Target, S-adenosylmethionine decarboxylase proenzyme from Verrucomicrobiota: MKTLGYHTLIELCGCDPERLKRVRDVRRWMLEAARLANGTVVRAVFHGFSPWGVSGVVVIAESHLTIHTWPEHGYAAVDVFSCSARLKQAAVREYLRAALGARRVTSLRLRRGPTDDAGPVRVPGPGSPKKPRRGTPRG

Starting binder, an antibody Fv: VH: EVQLQQSGAELVRPGALVKLSCKASGFSISYYSMHWVKQRPEQGLELIGWIHVAVDRIIYDPKFQDKASITADTSSNTAYLQLSSLTSEDTAVYYCARGITQEGNYWGQGTTLTVSS VL: DIKMTQSPSSMSASLGESVTITCKASRDILEEVSWYQQKPWKSPKTLIYYADDLADGVPSRFSGSGSGQDYSLTISSLESDDTATYYCLQYVDALPTFGSGTKLELK

Predicted structure:
Amino acid sequence: MKTLGYHTLIELCGCDPERLKRVRDVRRWMLEAARLANGTVVRAVFHGFSPWGVSGVVVIAESHLTIHTWPEHGYAAVDVFSCSARLKQAAVREYLRAALGARRVTSLRLRRGPTDDAGPVRVPGPGSPKKPRRGTPRG
Amino acid sequence: EVQLQQSGAELVRPGALVKLSCKASGFSISYYSMHWVKQRPEQGLELIGWIHVAVDRIIYDPKFQDKASITADTSSNTAYLQLSSLTSEDTAVYYCARGITQEGNYWGQGTTLTVSS
Amino acid sequence: DIKMTQSPSSMSASLGESVTITCKASRDILEEVSWYQQKPWKSPKTLIYYADDLADGVPSRFSGSGSGQDYSLTISSLESDDTATYYCLQYVDALPTFGSGTKLELK
Repeated sequence: MKTLGYHTLIELCGCDPERLKRVRDVRRWMLEAARLANGTVVRAVFHGFSPWGVSGVVVIAESHLTIHTWPEHGYAAVDVFSCSARLKQAAVREYLRAALGARRVTSLRLRRGPTDDAGPVRVPGPGSPKKPRRGTPRG
Repeated sequence: EVQLQQSGAELVRPGALVKLSCKASGFSISYYSMHWVKQRPEQGLELIGWIHVAVDRIIYDPKFQDKASITADTSSNTAYLQLSSLTSEDTAVYYCARGITQEGNYWGQGTTLTVSS
Repeated sequence: DIKMTQSPSSMSASLGESVTITCKASRDILEEVSWYQQKPWKSPKTLIYYADDLADGVPSRFSGSGSGQDYSLTISSLESDDTATYYCLQYVDALPTFGSGTKLELK
């Protein structure tokens, strides 16, 4: 459990293609996502491709958010990297789902920067089901 | 088409509790930040806080943290501002607004709260 | 946290003139600023968002500009209906903050 941060990879599928085309729109929504998630925004850089598509980054004090859009596929790839639980990563996902009109959203969370004897970053693999324990927390 | 209809003026005593309402029509409050703003007589605008239901976030300005409670009822499409332990400093007009941080924002007409002994 | 220093606090100007109201943020706010007009006893009305985007139904004699920490609202060809108080608002982080306001009166 000793890691420097968490990296959430977000797949936004079935998006409205028109919402993926313009740099100005995508930048505004990424900044709003960071704000709603309690990010301390430091800097943002966005680039529009010809004939369309947007790639961009929002640097926050807690690390960063990135996006790359494919309007022709109705798809956006988003990642959220944070060293702080204060960044509400679910807020980024839920806001962008609505803002981009995504019909399906999936995500994968990775641990980054091990700081103890755990060794290099590990990607969770298929695991055996864990047996539930009958535990009783006292309230 | 988009409207924010706020509840009527309130006259209350110090120490009381009041709950102000902001009913939305023409859109769902679930998908926008709903902001509450305070304006004392002849003073500027102060943000109290905001709620965004779809992203499950509520934020307060620290000076209102122990004064205000912001909630929303999506079934009635209504946002609420509850103010407790009222004093004369709470005498103000209170506005609700949709998404003051985004294009297409709208303001309610305001609710006048008077705290008088 | 983020302070918006708005100036001037009040001003008078003649019909047909142009005036500029400024807001300086205590840090770079990435063009995440809006401008509001408030007439006496009325709700605020949005004029500009994203530093320079004119809100629907707002006359084109209103314009916004700026980047980084420095932003302005310009009102050209002043009309009597422009008598109001004007506010900026930054919203780059989770806690938006207003400027203190500029009261504009026409002579």

The site centres on a helical stretch of the target from R24 to L36, rich in arginine but also carrying E32. Beside it lie a loop and strand running from N38 to A44, the loop residue K88, and a second helix bearing A91, E94 and Y95.

HC and LC mark the binder's heavy and light chains, each numbered sequentially rather than by an antibody scheme. Initially, HC CDR-H2 covers target L36 and the second helix, while the LC loops meet the arginines and the strand. Each round is compared with the parent sequence, the best design so far. All structures and outcomes here are computed predictions about the interface, not measurements.

## Round 1: HC V55I

Computationally, the binder carrying HC V55I binds far less well than the parent sequence. HC V55, in CDR-H2, nestles among target L36, A91, E94 and Y95. With isoleucine, no reliable placement of the binder emerges. The chemistry is still hydrophobic, so the likely difficulty is an extra methylene in a space that valine already fills.

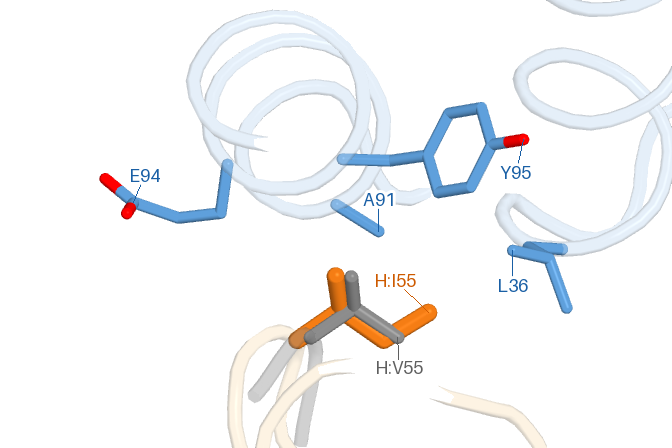
HC V55I beside target L36, A91, E94 and Y95, with the old side chain gray, the new one orange and target residues blue. The close-ups each come from a single predicted structure, whose polar contacts are dashed; the text counts only contacts that most of the models share.

## Round 2: LC L30D

Given LC L30D, predicted binding drops sharply. LC L30, in CDR-L1, lies against target V41 and R43, and its backbone hydrogen-bonds to target R27. The variant has no dependable bound structure. Although arginines are close, this position seems to need a nonpolar surface against the strand, which a short, charged aspartate cannot supply.

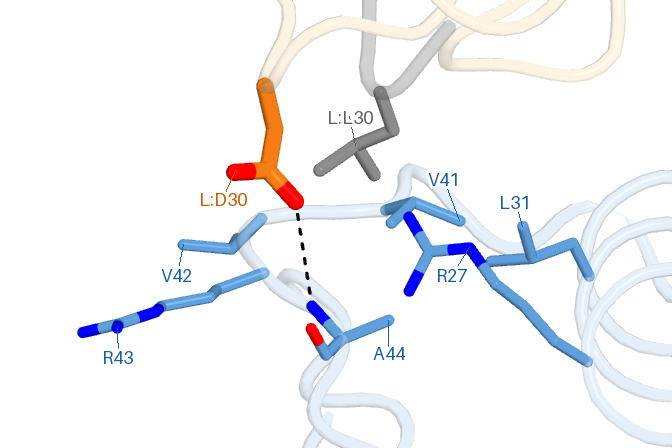
LC L30D with target R27, L31 and V41 to A44.

## Round 3: LC E32W+D93S

The predicted binding outlook for LC E32W+D93S is negative. LC E32, in CDR-L1, rests on target L31, and tryptophan extends that contact to R35. In CDR-L3, LC D93 grazes target R35 and G39, whereas serine grazes only R35.

Elsewhere, LC L30 leaves target R43, LC V92 leaves target V41, and LC E31 loses its salt bridge to target R27. The bulky ring may displace its neighbours, but the two replacements cannot be judged separately.

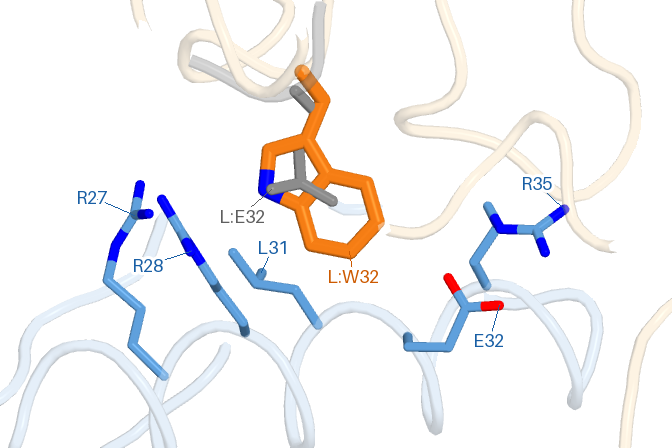
LC E32W with target R27, R28, L31, E32 and R35.

## Round 4: LC Y91D

In the model, the grip of the LC Y91D variant loosens greatly. LC Y91, in CDR-L3, leans on target R35, and with aspartate the binder's position becomes uncertain. An acid near an arginine looks attractive, but aspartate may be too short to make up for the lost ring.

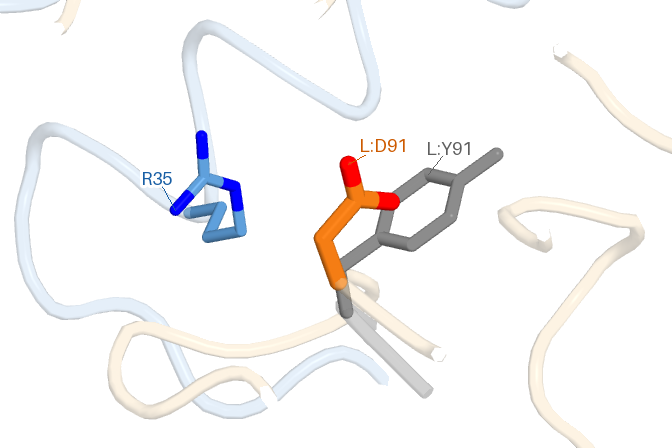
LC Y91D beside target R35.

## Round 5: LC Y91E

For the LC Y91E variant, predicted affinity improves. Glutamate only brushes target R35, where tyrosine lay against it. Around it, LC L30 gains contact with target A44, and the salt bridge to target R28 passes from LC D53 to LC E32.

The benefit may come from this resettling of the light chain. Charge alone cannot explain it, given the aspartate result, so glutamate's extra length probably matters. This variant becomes the parent sequence.

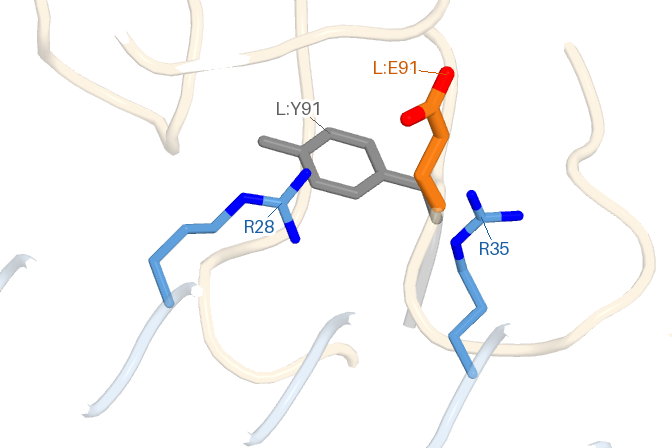
LC Y91E with target R28 and R35.

## Round 6: HC W50G

With HC W50G, computed binding compares very unfavorably with the parent sequence. HC W50, in CDR-H2, covers target L36, and the glycine variant yields no trustworthy complex. Removing the indole presumably leaves a cavity beside that leucine and makes the backbone more flexible.

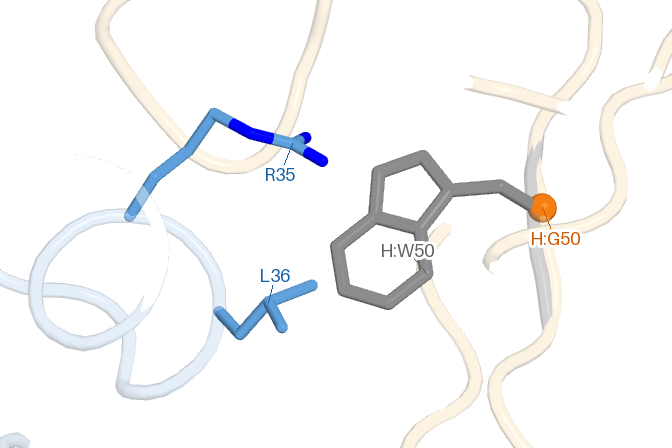
HC W50G laid onto the earlier design's pose, with target R35 and L36.

## Round 7: HC V55I

Given HC V55I, now alongside LC E91, predicted binding again falls steeply. Valine still touches target L36, A91, E94 and Y95, and isoleucine again leaves the docking unresolved. The repeat suggests a local limit on shape that the light-chain change does not relieve.

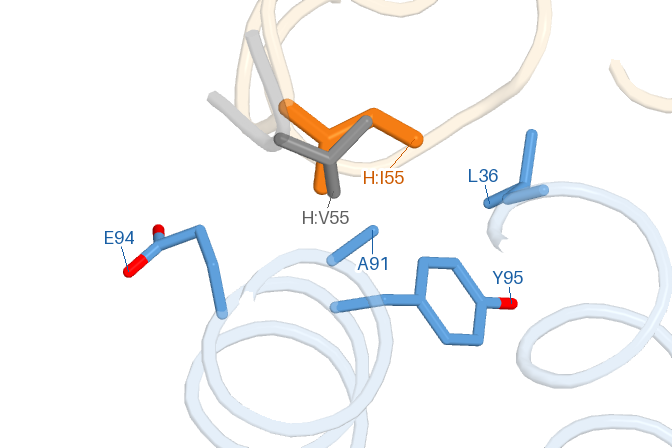
HC V55I among target L36, A91, E94 and Y95.

## Round 8: LC D53H

For LC D53H, the modelled outlook is strongly negative. LC D53, in CDR-L2, forms a salt bridge with target R24. A mostly neutral histidine cannot reproduce that pairing, but the variant has no credible bound arrangement, so the contacts cannot show whether this is the cause.

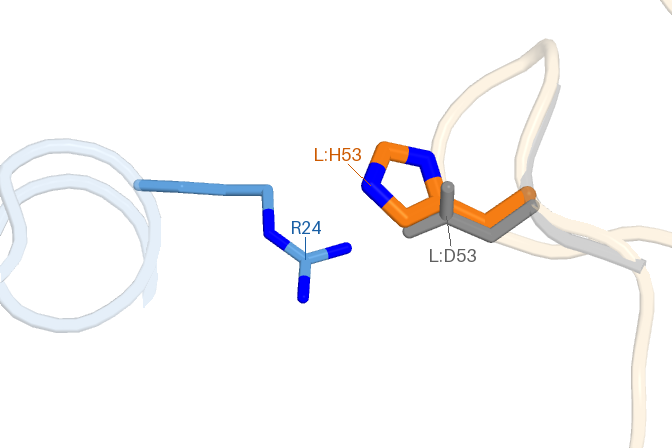
LC D53H laid onto the earlier design's pose, beside target R24.

## Round 9: HC H52M + LC V92L

The predicted grip of the HC H52M + LC V92L variant loosens markedly. In the parent sequence, HC H52 of CDR-H2 sits against target L36 and LC V92 of CDR-L3 against target V41. The variant finds no convincing fit. Trading a flat ring for a flexible chain, or valine for a longer leucine, could each spoil close packing, and either or both may be responsible.

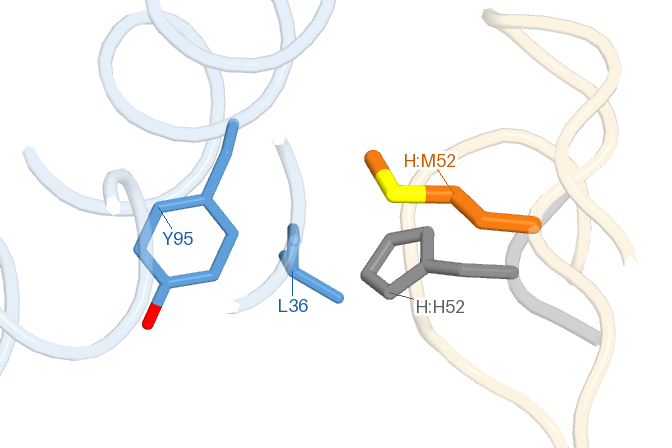
HC H52M with target L36 and Y95.

## Round 10: HC A54L+R57N

With HC A54L+R57N, both in CDR-H2, computed affinity improves. HC A54 scarcely reaches target E94, whereas leucine settles against it as HC V55 gives up that contact. Like the arginine before it, HC N57 hydrogen-bonds to the backbone of target L36 and touches K88, and it adds a hydrogen bond to target N38.

Fuller packing, the new bond and one less positive charge near target K88 could all contribute, so neither replacement takes sole credit. Meanwhile, LC E32 comes close to the like-charged target E32. Both replacements enter the parent sequence.

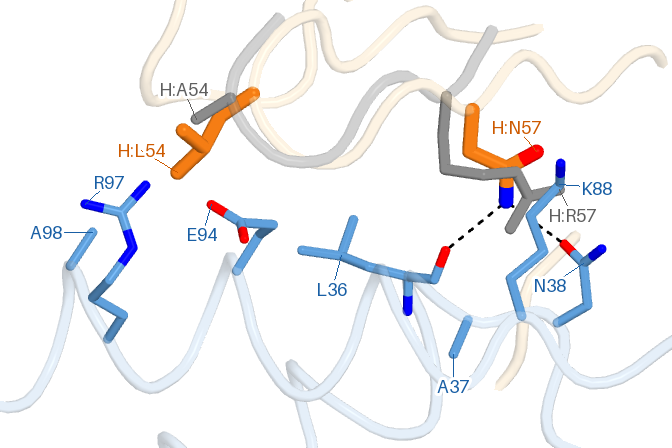
HC A54L+R57N with target L36, A37, N38, K88, E94, R97 and A98.

## Round 11: HC V55F+D56T

Computationally, the binder carrying HC V55F+D56T fares far worse than the parent sequence. Phenylalanine keeps valine's contacts with target L36, A91 and Y95 and also reaches A37 and V92. HC D56 only skims target K88, while threonine makes a backbone hydrogen bond to it.

However, hydrogen bonds from HC S33 to target R35 and from HC N57 to target N38 disappear, as does the contact of LC L30 with target A44. Crowding at HC position 55 would agree with the isoleucine results, although the threonine may share the blame.

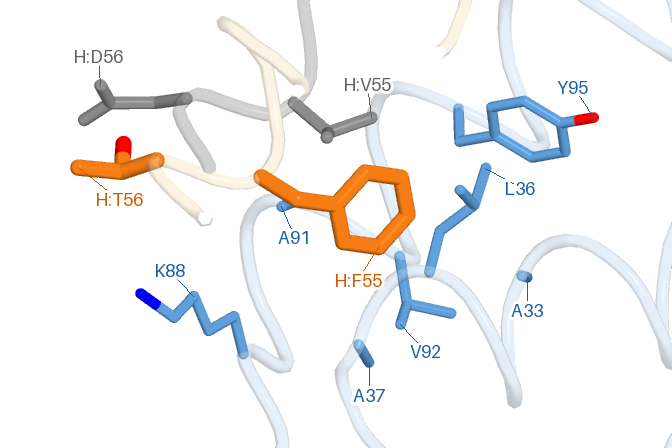
HC V55F+D56T with target A33, L36, A37, K88, A91, V92 and Y95.

## Round 12: LC D53K

Given LC D53K, predicted binding stays about level. LC D53 by now bridges to target R24 and R28, while lysine makes no lasting contact. The close approach between LC E32 and target E32 also vanishes, perhaps offsetting the loss.

These salt bridges therefore seem dispensable here, and lost charge alone is a poor explanation for round 8. Flexible lysine may turn toward solvent more easily than histidine, though the backgrounds also differ. The parent sequence keeps aspartate.

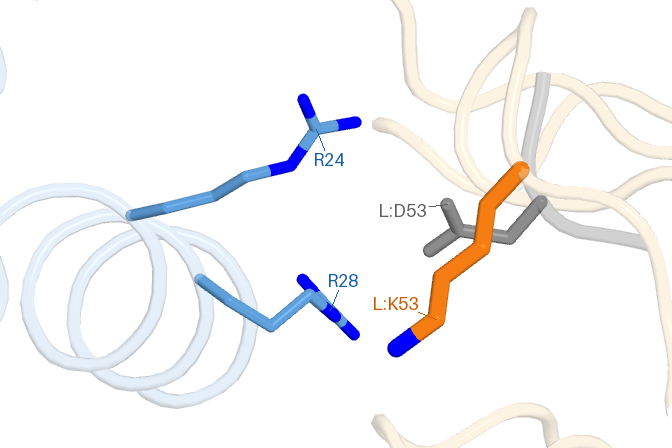
LC D53K with target R24 and R28.

## Round 13: HC L54F

The computed outlook for HC L54F is strongly negative. Leucine and phenylalanine both lie against target E94, and no other contact changes, so the contacts leave this result unexplained. A rigid aromatic ring may simply fit the helix surface less well.

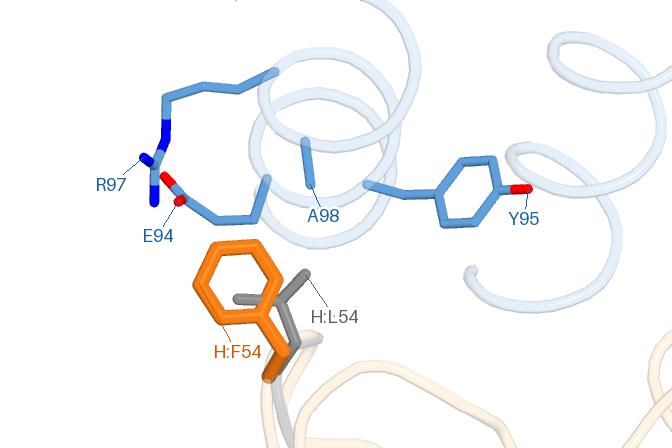
HC L54F with target E94, Y95, R97 and A98.

## Round 14: LC E32R

With LC E32R, the modelled grip on the target tightens. Glutamate touches target L31 but faces the same charge on target E32. Arginine keeps the L31 contact, lies along target E32 and forms a salt bridge with it. Turning repulsion into attraction apparently outweighs the new proximity to the positive target R35. This replacement is kept.

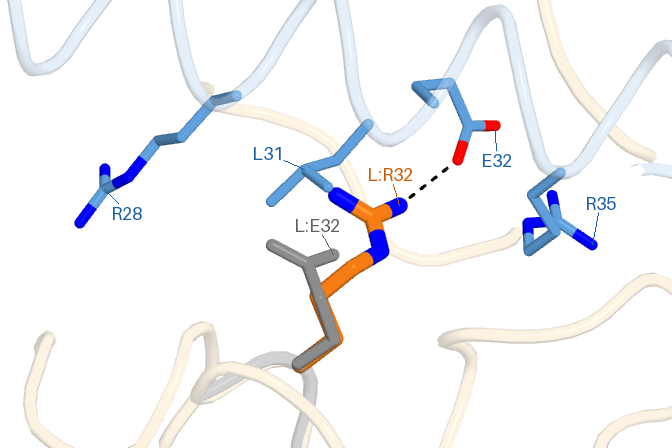
LC E32R with target R28, L31, E32 and R35.

## What the target asks of a binder

The best design overall carries HC A54L+R57N and LC E32R+Y91E, and is predicted to bind far better than the start, with a confidently modelled interface.

Final sequence: VH: EVQLQQSGAELVRPGALVKLSCKASGFSISYYSMHWVKQRPEQGLELIGWIHVLVDNIIYDPKFQDKASITADTSSNTAYLQLSSLTSEDTAVYYCARGITQEGNYWGQGTTLTVSS VL: DIKMTQSPSSMSASLGESVTITCKASRDILERVSWYQQKPWKSPKTLIYYADDLADGVPSRFSGSGSGQDYSLTISSLESDDTATYYCLQEVDALPTFGSGTKLELK

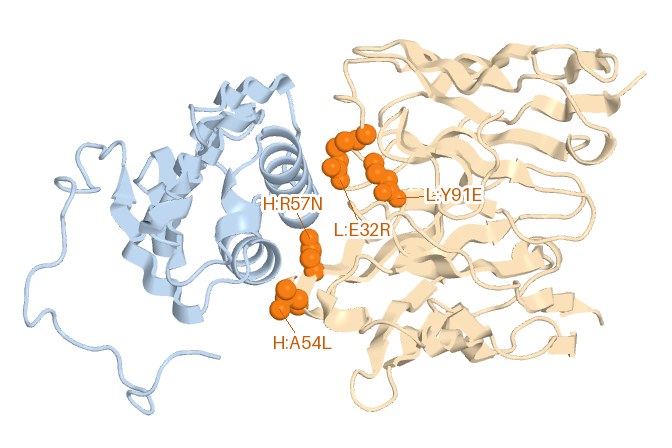
The final complex, with the target pale blue, the binder pale orange and side chains that differ from the start as orange spheres.

On the heavy chain, the predictions favor close packing around target L36 by HC W50, H52 and the compact V55. They also favor the pairing of HC L54, against target E94, with HC N57, whose amide suits the loop at target N38.

On the light chain, they favor nonpolar LC L30 and V92 against the strand at target V41, and glutamate at LC position 91. Despite the site's many arginines, LC position 32 does best with arginine, answering target E32. LC E31 pairs with target R27, and LC D53 with target R24 and R28, though lysine is tolerated at that last position.

The predictions argue against enlarging HC V55, stripping away HC W50, phenylalanine at HC 54, histidine at LC 53, and aspartate at LC 30 or 91. Extra local contacts deserve caution when neighbouring residues lose theirs.